Substitutions in a nanobody designed against a LytTR family regulator

The target is a LytTR family transcriptional regulator from Spirosoma.

Target sequence: MKRSSHAAQIQHNFDPDQILYLAGDVNYCTVYLLDGRAILSSRTLKWYSNRWPCFIRIHKGYLINPAYVHNCIVLSSILAYMIMHNGARLPIGRRRISQVIQELGFGLPAYGRTSSYLLVAS

Starting nanobody and first reference, numbered sequentially along the chain: QVQLVESGGGMVQPGGSLRLSCAASGFTFSSALMHWVRRAPGKGPEWVSTIGYSGSLTSYADSVEGRFTISRDNAKNTLYLQMNSLKPEDTALYYCAKGRRFSRYGNYDYWGQGTQVTVSS

Backbone model:
Amino acid sequence: MKRSSHAAQIQHNFDPDQILYLAGDVNYCTVYLLDGRAILSSRTLKWYSNRWPCFIRIHKGYLINPAYVHNCIVLSSILAYMIMHNGARLPIGRRRISQVIQELGFGLPAYGRTSSYLLVAS
Amino acid sequence: QVQLVESGGGMVQPGGSLRLSCAASGFTFSSALMHWVRRAPGKGPEWVSTIGYSGSLTSYADSVEGRFTISRDNAKNTLYLQMNSLKPEDTALYYCAKGRRFSRYGNYDYWGQGTQVTVSS
């Protein structure tokens, strides 16, 4: 039996619909699922970012699924947090804050801004 | 240029069925959350259903749950809404919408022109 090829394919089969966010270490990441499980993966955040281009790298250690963002708390031009649907509070890298806010459509001109809204068209 | 084109609307009797389609172009379809939103005559928009990137996670408004089924075909860049057991209150202009978040927590970035569904005896 060829153990190496079988085991390698199984450990990477995540459904992006079930992923809340990923938290990285140097050579590993942890996949946080909507059901509360945290699964260790031997792949990097970069590898998953290429696999799911819709996910947003908010920090060197965090890759988030934007579908499950609750809001964003901006305290200053260099300090901001992403609040995920389950309540997780994730730092946004200081050099990434402007780009992340723009990508999520939270607006750009004010600090201390939080938002969670449903678009209502009349 | 993002384009969403709805089709499949029409006139049906109560209890009838219709299948709506939405052809998507100008973006990576498999990387988008997709929604159906409807607007009844004289009313504001009402969220109908949302589907996740892979199609494994779906959500429905209480008024349509059990009767409507949202689905997607990422190979064909197409979103669907199967509507069964149609009622007169389902009469509306139905829009396909692209958004960044699951519908009850987010905004829609783009939507199509809509397709009319009329349920009338």
């Amino acid at each position: 039996m060829k153990r190496s090829s079988h085991a390698a394919q199984i450990q990477h089969n995540f459904d992006p619909d079930q992923i809340l966010y990923l938290a990285g270490d140097v050579n590993y990441c942890t996949v946080y699922l909507l059901d509360g499980r945290a699964i260790l993966s031997s792949r990097t955040l970069k590898w998953y970012s290429n696999r799911w281009p819709c996910f947003i790298r908010i920090h060197k250690g965090y890759l988030i699924n934007p579908a499950y963002v609750h809001n964003c708390i901006v305290l200053s031009s260099i300090l901001a947090y992403m609040i995920m649907h389950n309540g997780a509070r994730l730092p946004i890298g200081r050099r990434r804050i402007s780009q992340v806010i723009q990508e999520l459509g939270f607006g750009l001109p004010a600090y201390g801004r939080t938002s969670s809204y449903l678009l209502v068209a009349s | 240029q993002v384009q969403l084109v709805e089709s499949g609307g029409g006139m049906v009797q109560p209890g009838g069925s219709l299948r709506l389609s939405c052809a998507a172009s100008g973006f990576t379809f498999s990387s988008a959350l997709m929604h159906w939103v409807r607007r009844a005559p004289g009313k504001g928009p009402e969220w109908v259903s949302t589907i996740g990137y892979s199609g494994s996670l779906t959500s429905y408004a209480d008024s349509v749950e059990g009767r409507f089924t949202i689905s997607r075909d990422n190979a064909k860049n197409t979103l669907y809404l199967q509507m069964n057991s149609l009622k007169p209150e389902d009469t509306a202009l139905y829009y396909c919408a692209k958004g960044r978040r699951f519908s009850r927590y987010g905004n829609y970035d783009y939507w199509g022109q809509g397709t009319q569904v009329t349920v009338s005896s």

All structures and binding effects described here are computed, not measured.

Trial 1. Binder glycine 52, which grazes target Asp17, changes to asparagine, and tyrosine 108, which has no steady partner, to methionine. The predicted result is a large loss of binding relative to the reference. The variant cannot be placed reliably on the target. Position 52 may lack room for a side chain, but neither substitution is isolated.

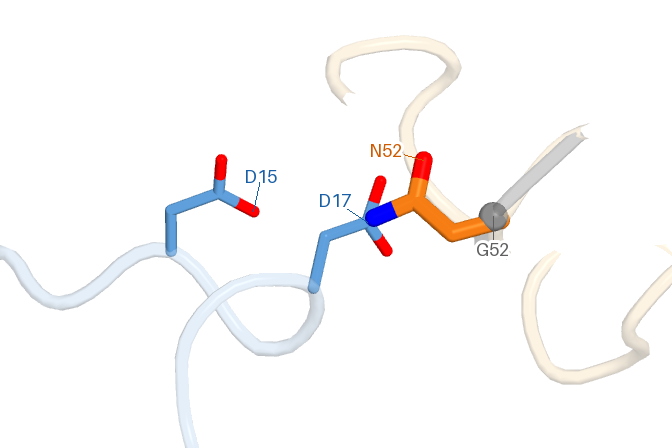
Glycine 52 to asparagine, overlaid on the reference pose near target Asp15 and Asp17, with the old residue gray, the new orange and the target's blue. These views use one predicted model apiece and draw its polar contacts as dashes; the discussion ignores those that don't recur across predictions.

Trial 2. Binder phenylalanine 102 changes to tryptophan and tyrosine 108 to histidine. Only Phe102 has a steady contact, a backbone hydrogen bond with target Ala67. If tested, the variant is expected to come out behind the reference. No dependable binding geometry emerges. The larger ring may disturb the backbone pairing, although His108 could also be responsible.

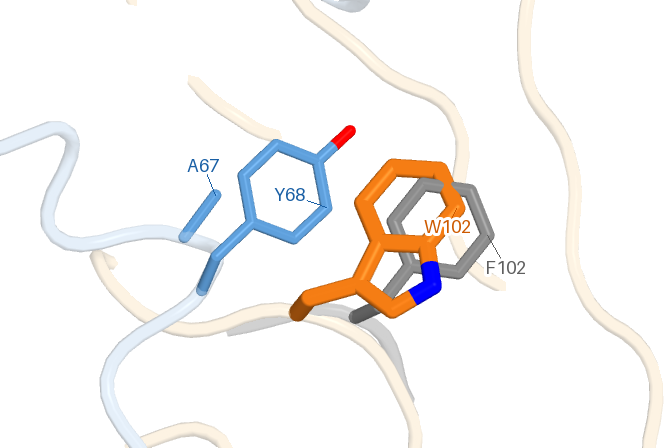
Phenylalanine 102 to tryptophan, with target Ala67 and Tyr68.

Trial 3. Binder serine 54, which hydrogen-bonds to target Asp15 and Asp17, changes to arginine. With arginine in place, predicted binding is weaker than for the reference. The new contacts are uncertain. A positive charge might seem suited to two aspartates, but a long side chain probably cannot reproduce the hydroxyl's close-range bonds.

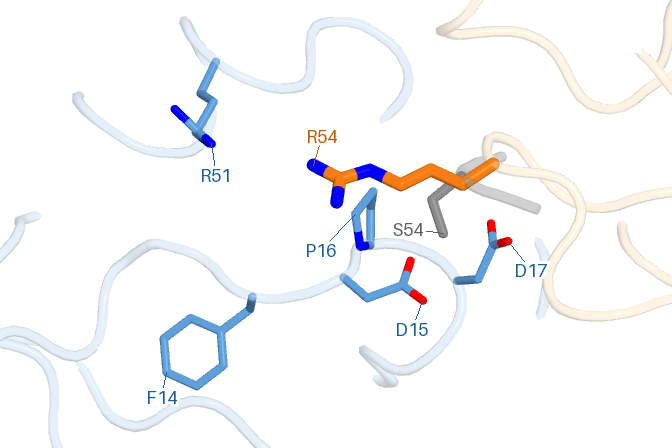
Serine 54 to arginine, with target Asp15, Pro16, Asp17 and Arg51.

Trial 4. Binder serine 54, bonded to those aspartates, changes to threonine, and tyrosine 105, which brushes target Tyr117, to arginine. The predicted result is a gain, and this variant becomes the reference. Thr54 keeps the hydrogen bonds and adds packing against target Asp15, Pro16 and Asp17, while binder Arg100 gains a backbone bond with target Ala67. Arg105 finds no lasting partner. Threonine's extra methyl group plausibly helps, but the gain belongs to the pair.

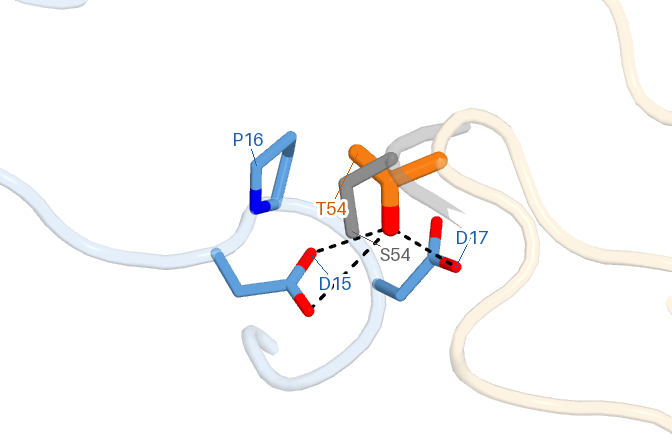
Serine 54 to threonine, with target Asp15, Pro16 and Asp17.

Trial 5. Binder serine 31, resting against target Cys54, changes to tyrosine, and asparagine 107, against target Ser115, to isoleucine. The variant is expected to come out ahead of the reference, and both substitutions are carried forward. The binder shifts: Tyr31 covers target Pro53 and Cys54, and Ile107 lightly touches target Gly105 and Tyr117 through Leu119. Added nonpolar contact at either position may explain the gain.

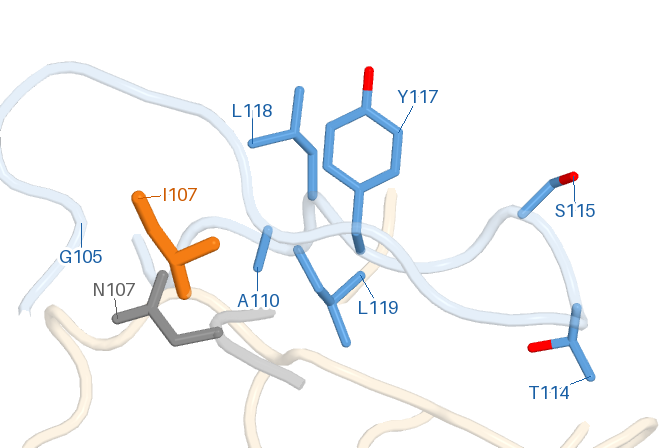
Asparagine 107 to isoleucine, with target Gly105, Ser115, Tyr117, Leu118 and Leu119.

Trial 6. Binder tyrosine 53 changes to arginine and phenylalanine 102 to leucine. Tyr53 lies against target Pro16 and Cys54 and hydrogen-bonds to Asp17 and Asn65; Phe102 contacts target Ala67 and Tyr68. With both substitutions, modelled binding is far weaker than for the reference. No convincing complex forms, perhaps because two well-packed aromatic rings are removed at once.

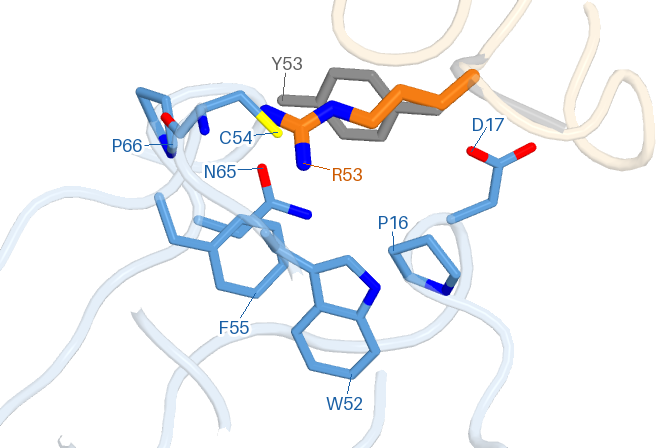
Tyrosine 53 to arginine, overlaid on the reference pose, with target Pro16, Asp17, Cys54 and Asn65.

Trial 7. Binder arginine 101, packed against target Phe106, changes to tyrosine, and aspartate 109, which skims target Ser116 and Tyr117, to tryptophan. The computed result is a large loss relative to the reference. The binder's placement is unresolved, so contacts cannot show which substitution is responsible.

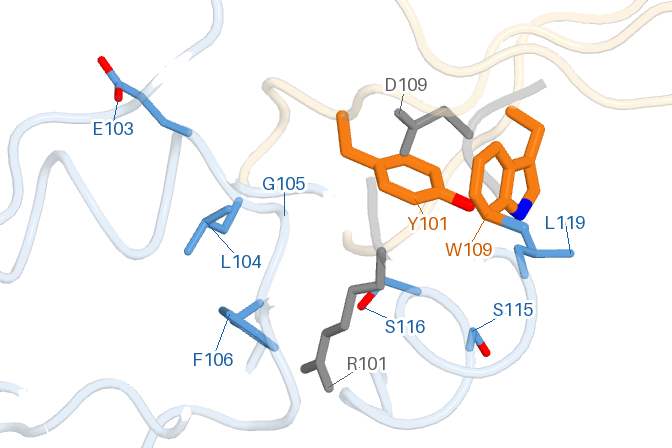
Arginine 101 to tyrosine and aspartate 109 to tryptophan, with target Glu103, Phe106, Ser116 and Leu119.

Trial 8. Binder threonine 54, fitted against target Asp15, Pro16 and Asp17, changes to arginine. If tested, this variant is expected to fall far behind the reference. As in trial 3, no trustworthy pose results. Together, these single substitutions suggest that a compact hydroxyl side chain matters more here than complementary charge.

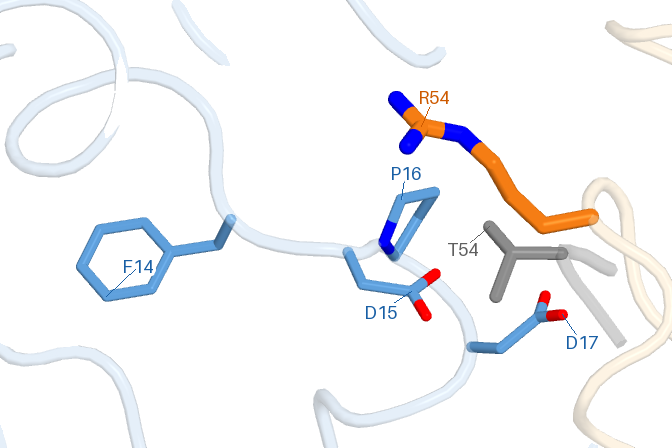
Threonine 54 to arginine, with target Phe14 through Asp17.

Trial 9. Binder serine 56, hydrogen-bonded to target Asp15, Asp17 and Gln18, changes to phenylalanine, and tyrosine 110, just reaching target Ser116, to methionine. With these in place, predicted binding is far weaker than for the reference. The bound arrangement is unclear. A phenyl ring cannot replace serine's side-chain hydrogen bonds, a likely cost, though Met110 may contribute.

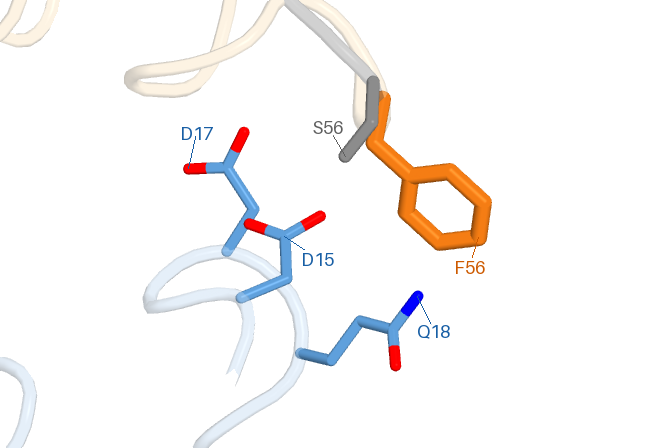
Serine 56 to phenylalanine, with target Asp15, Asp17 and Gln18.

Trial 10. Binder leucine 57, which leans on target Tyr68, changes to valine. The predicted result is a large gain, making this the new reference. Val57 instead packs against target Asp17 and forms a backbone hydrogen bond to it. Binder Tyr53 adds packing with target Phe55 and Asn65, and binder Arg100 gains a salt bridge with target Glu103. The shorter side chain probably lets its loop, CDR2, settle closer to the target.

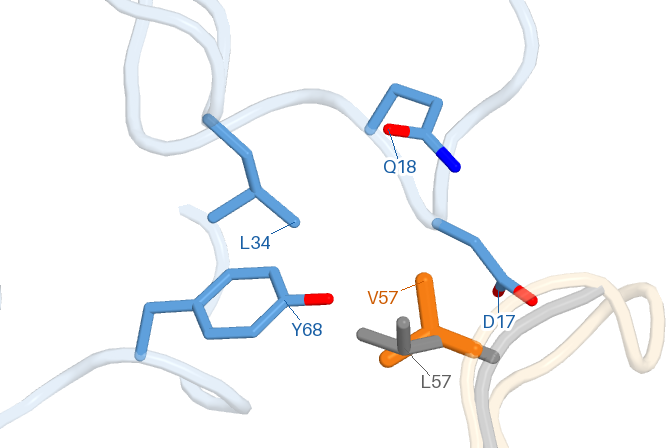
Leucine 57 to valine, with target Asp17, Gln18, Leu34 and Tyr68.

Trial 11. Binder isoleucine 107, now packed against target Gly105, Tyr117 and Leu119, changes to glycine. The variant is expected to come out behind the reference. Gly107 holds no steady contact, and the binder adopts a different pose. The hydrophobic side chain therefore appears to help anchor the CDR3 loop.

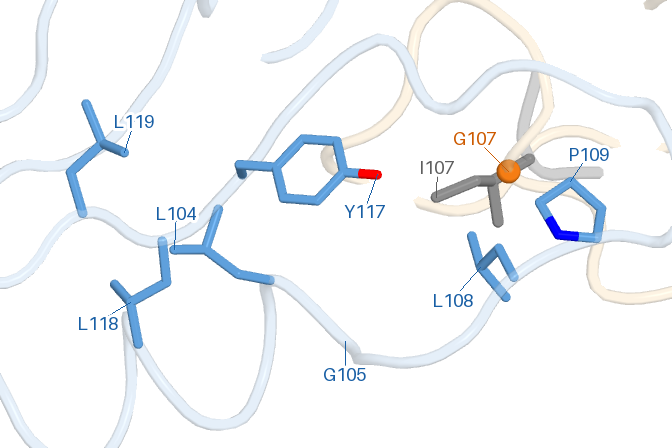
Isoleucine 107 to glycine, with target Gly105, Tyr117 and Leu119.

Trial 12. Binder glycine 52, grazing target Asp17, changes to leucine, and serine 56, bonded to target Asp15, Asp17 and Gln18, to glycine. With both in place, computed binding is far weaker than for the reference. Leu52 meets target Asp17, Ala67 and Tyr68, while Gly56 keeps only the backbone bond to Asp17. The binder shifts, its Tyr53 losing packing with target Pro16 and Asn65, and its Pro45 with target Val120. Crowding at 52, the missing hydroxyl at 56, or both may be responsible.

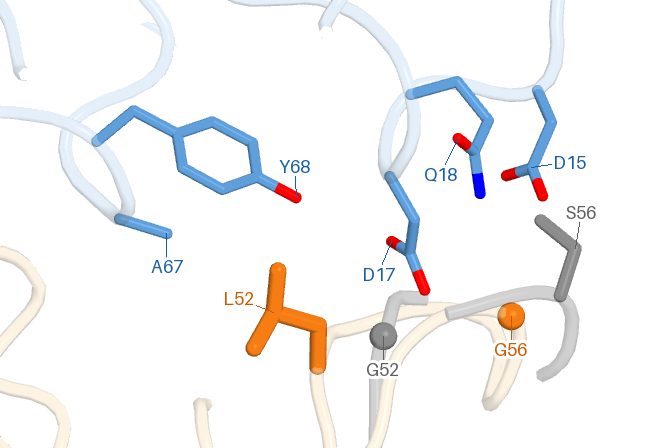
Glycine 52 to leucine and serine 56 to glycine, with target Asp15, Asp17, Gln18, Ala67 and Tyr68.

Trial 13. Binder glycine 106, whose backbone pairs with that of target Val120, changes to methionine. The predicted result is a loss relative to the reference. Met106 gives up that bond and only brushes target Leu119. Binder Tyr108 gains packing there, but contacts with target Phe55, Glu103 and Ser122 are lost. Glycine probably permits a close approach to the target strand that a side chain hinders.

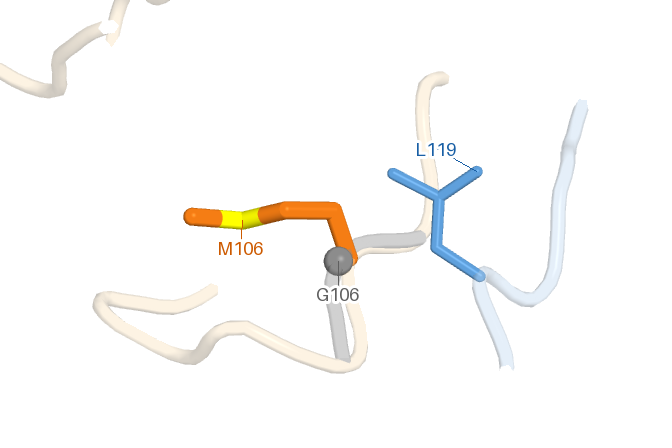
Glycine 106 to methionine, with target Leu119.

Trial 14. Binder tyrosine 31, lying on target Pro53 and Cys54, changes to aspartate, and arginine 101, on target Phe106, to glycine. If tested, the pair is expected to finish far behind the reference. Asp31 retains only target Cys54, and Gly101 scarcely reaches target Pro66 and Ala67. Binder Arg100 loses its bonds to target Ala67 and Glu103, and binder Arg104 leaves target Ser122. Both substitutions remove packing surface, and glycine may also loosen CDR3.

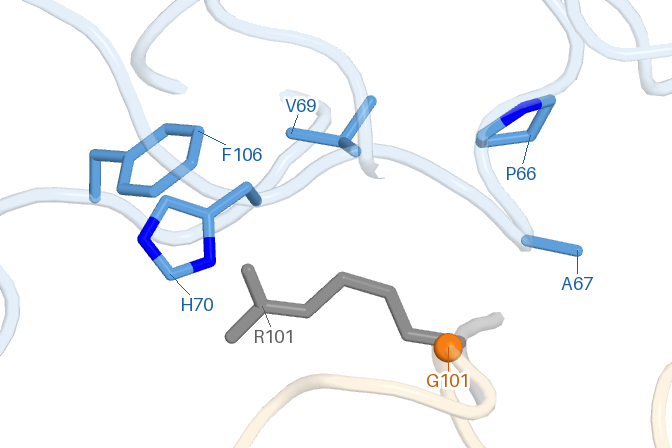
Arginine 101 to glycine, with target Pro66, Ala67 and Phe106.

Trial 15. Binder tyrosine 53, nestled among target Pro16, Cys54, Phe55 and Asn65, changes to arginine, and glycine 106, paired with target Val120, to glutamate. With these substitutions, predicted binding is far weaker than for the reference. Arg53 preserves hydrogen bonds to target Asp17 and Asn65 but packs only against Cys54, and Glu106 has no stable contact. The shifted binder gains contacts with target Ala67, Leu104 and Leu119 while losing others with Asp17, Cys54 and Val120. The gains apparently cannot offset the lost ring packing and backbone pairing.

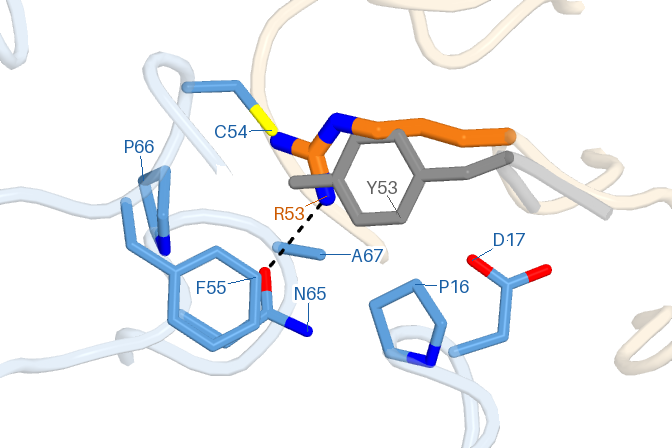
Tyrosine 53 to arginine, with target Pro16, Asp17, Cys54, Phe55 and Asn65.

The best design overall is that of trial 10, which differs from the start by Tyr31, Thr54, Val57, Arg105 and Ile107. It is predicted to bind far better than the start, with a confidently modelled interface.

Final sequence: QVQLVESGGGMVQPGGSLRLSCAASGFTFSYALMHWVRRAPGKGPEWVSTIGYTGSVTSYADSVEGRFTISRDNAKNTLYLQMNSLKPEDTALYYCAKGRRFSRRGIYDYWGQGTQVTVSS

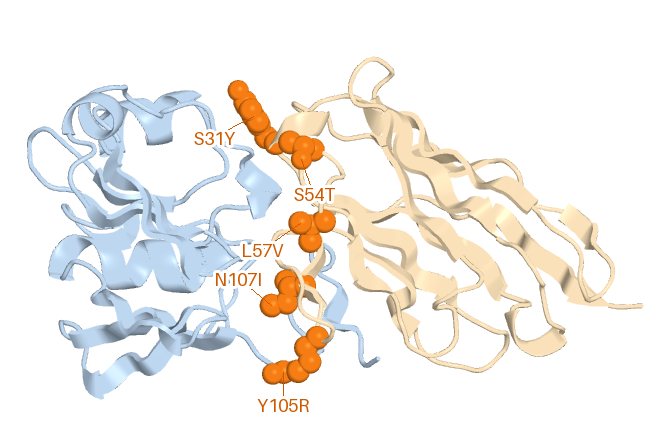
The final complex, with the target pale blue, the binder pale orange and side chains that differ from the start as orange spheres.

Around target Asp15, Asp17 and Gln18, the predictions favor a compact CDR2 rich in hydrogen bonds: threonine at binder position 54, serine at 56 and valine rather than leucine at 57, with Gly55 adding a backbone bond. Beside these, they favor aromatic packing, with binder Tyr53 and Tyr31 around target Cys54 and binder Phe102 against target Ala67 and Tyr68.

In CDR3, the favored design sets binder Arg100 against target Ala67 and Glu103, and binder Arg101 against target Phe106. Along target Tyr117 to Val120, it uses glycine at 106, a hydrophobic side chain at 107 and backbone pairing from Tyr108, supported by framework Pro45 and Trp111.

The clearest choices to avoid in the binder are arginine at 54, methionine at 106 and glycine at 107, each of which weakens predicted binding on its own. Adding a side chain at 52 or replacing Tyr31, Tyr53, Ser56, Arg101 or Phe102 also looks unfavorable, although that evidence comes only from paired substitutions.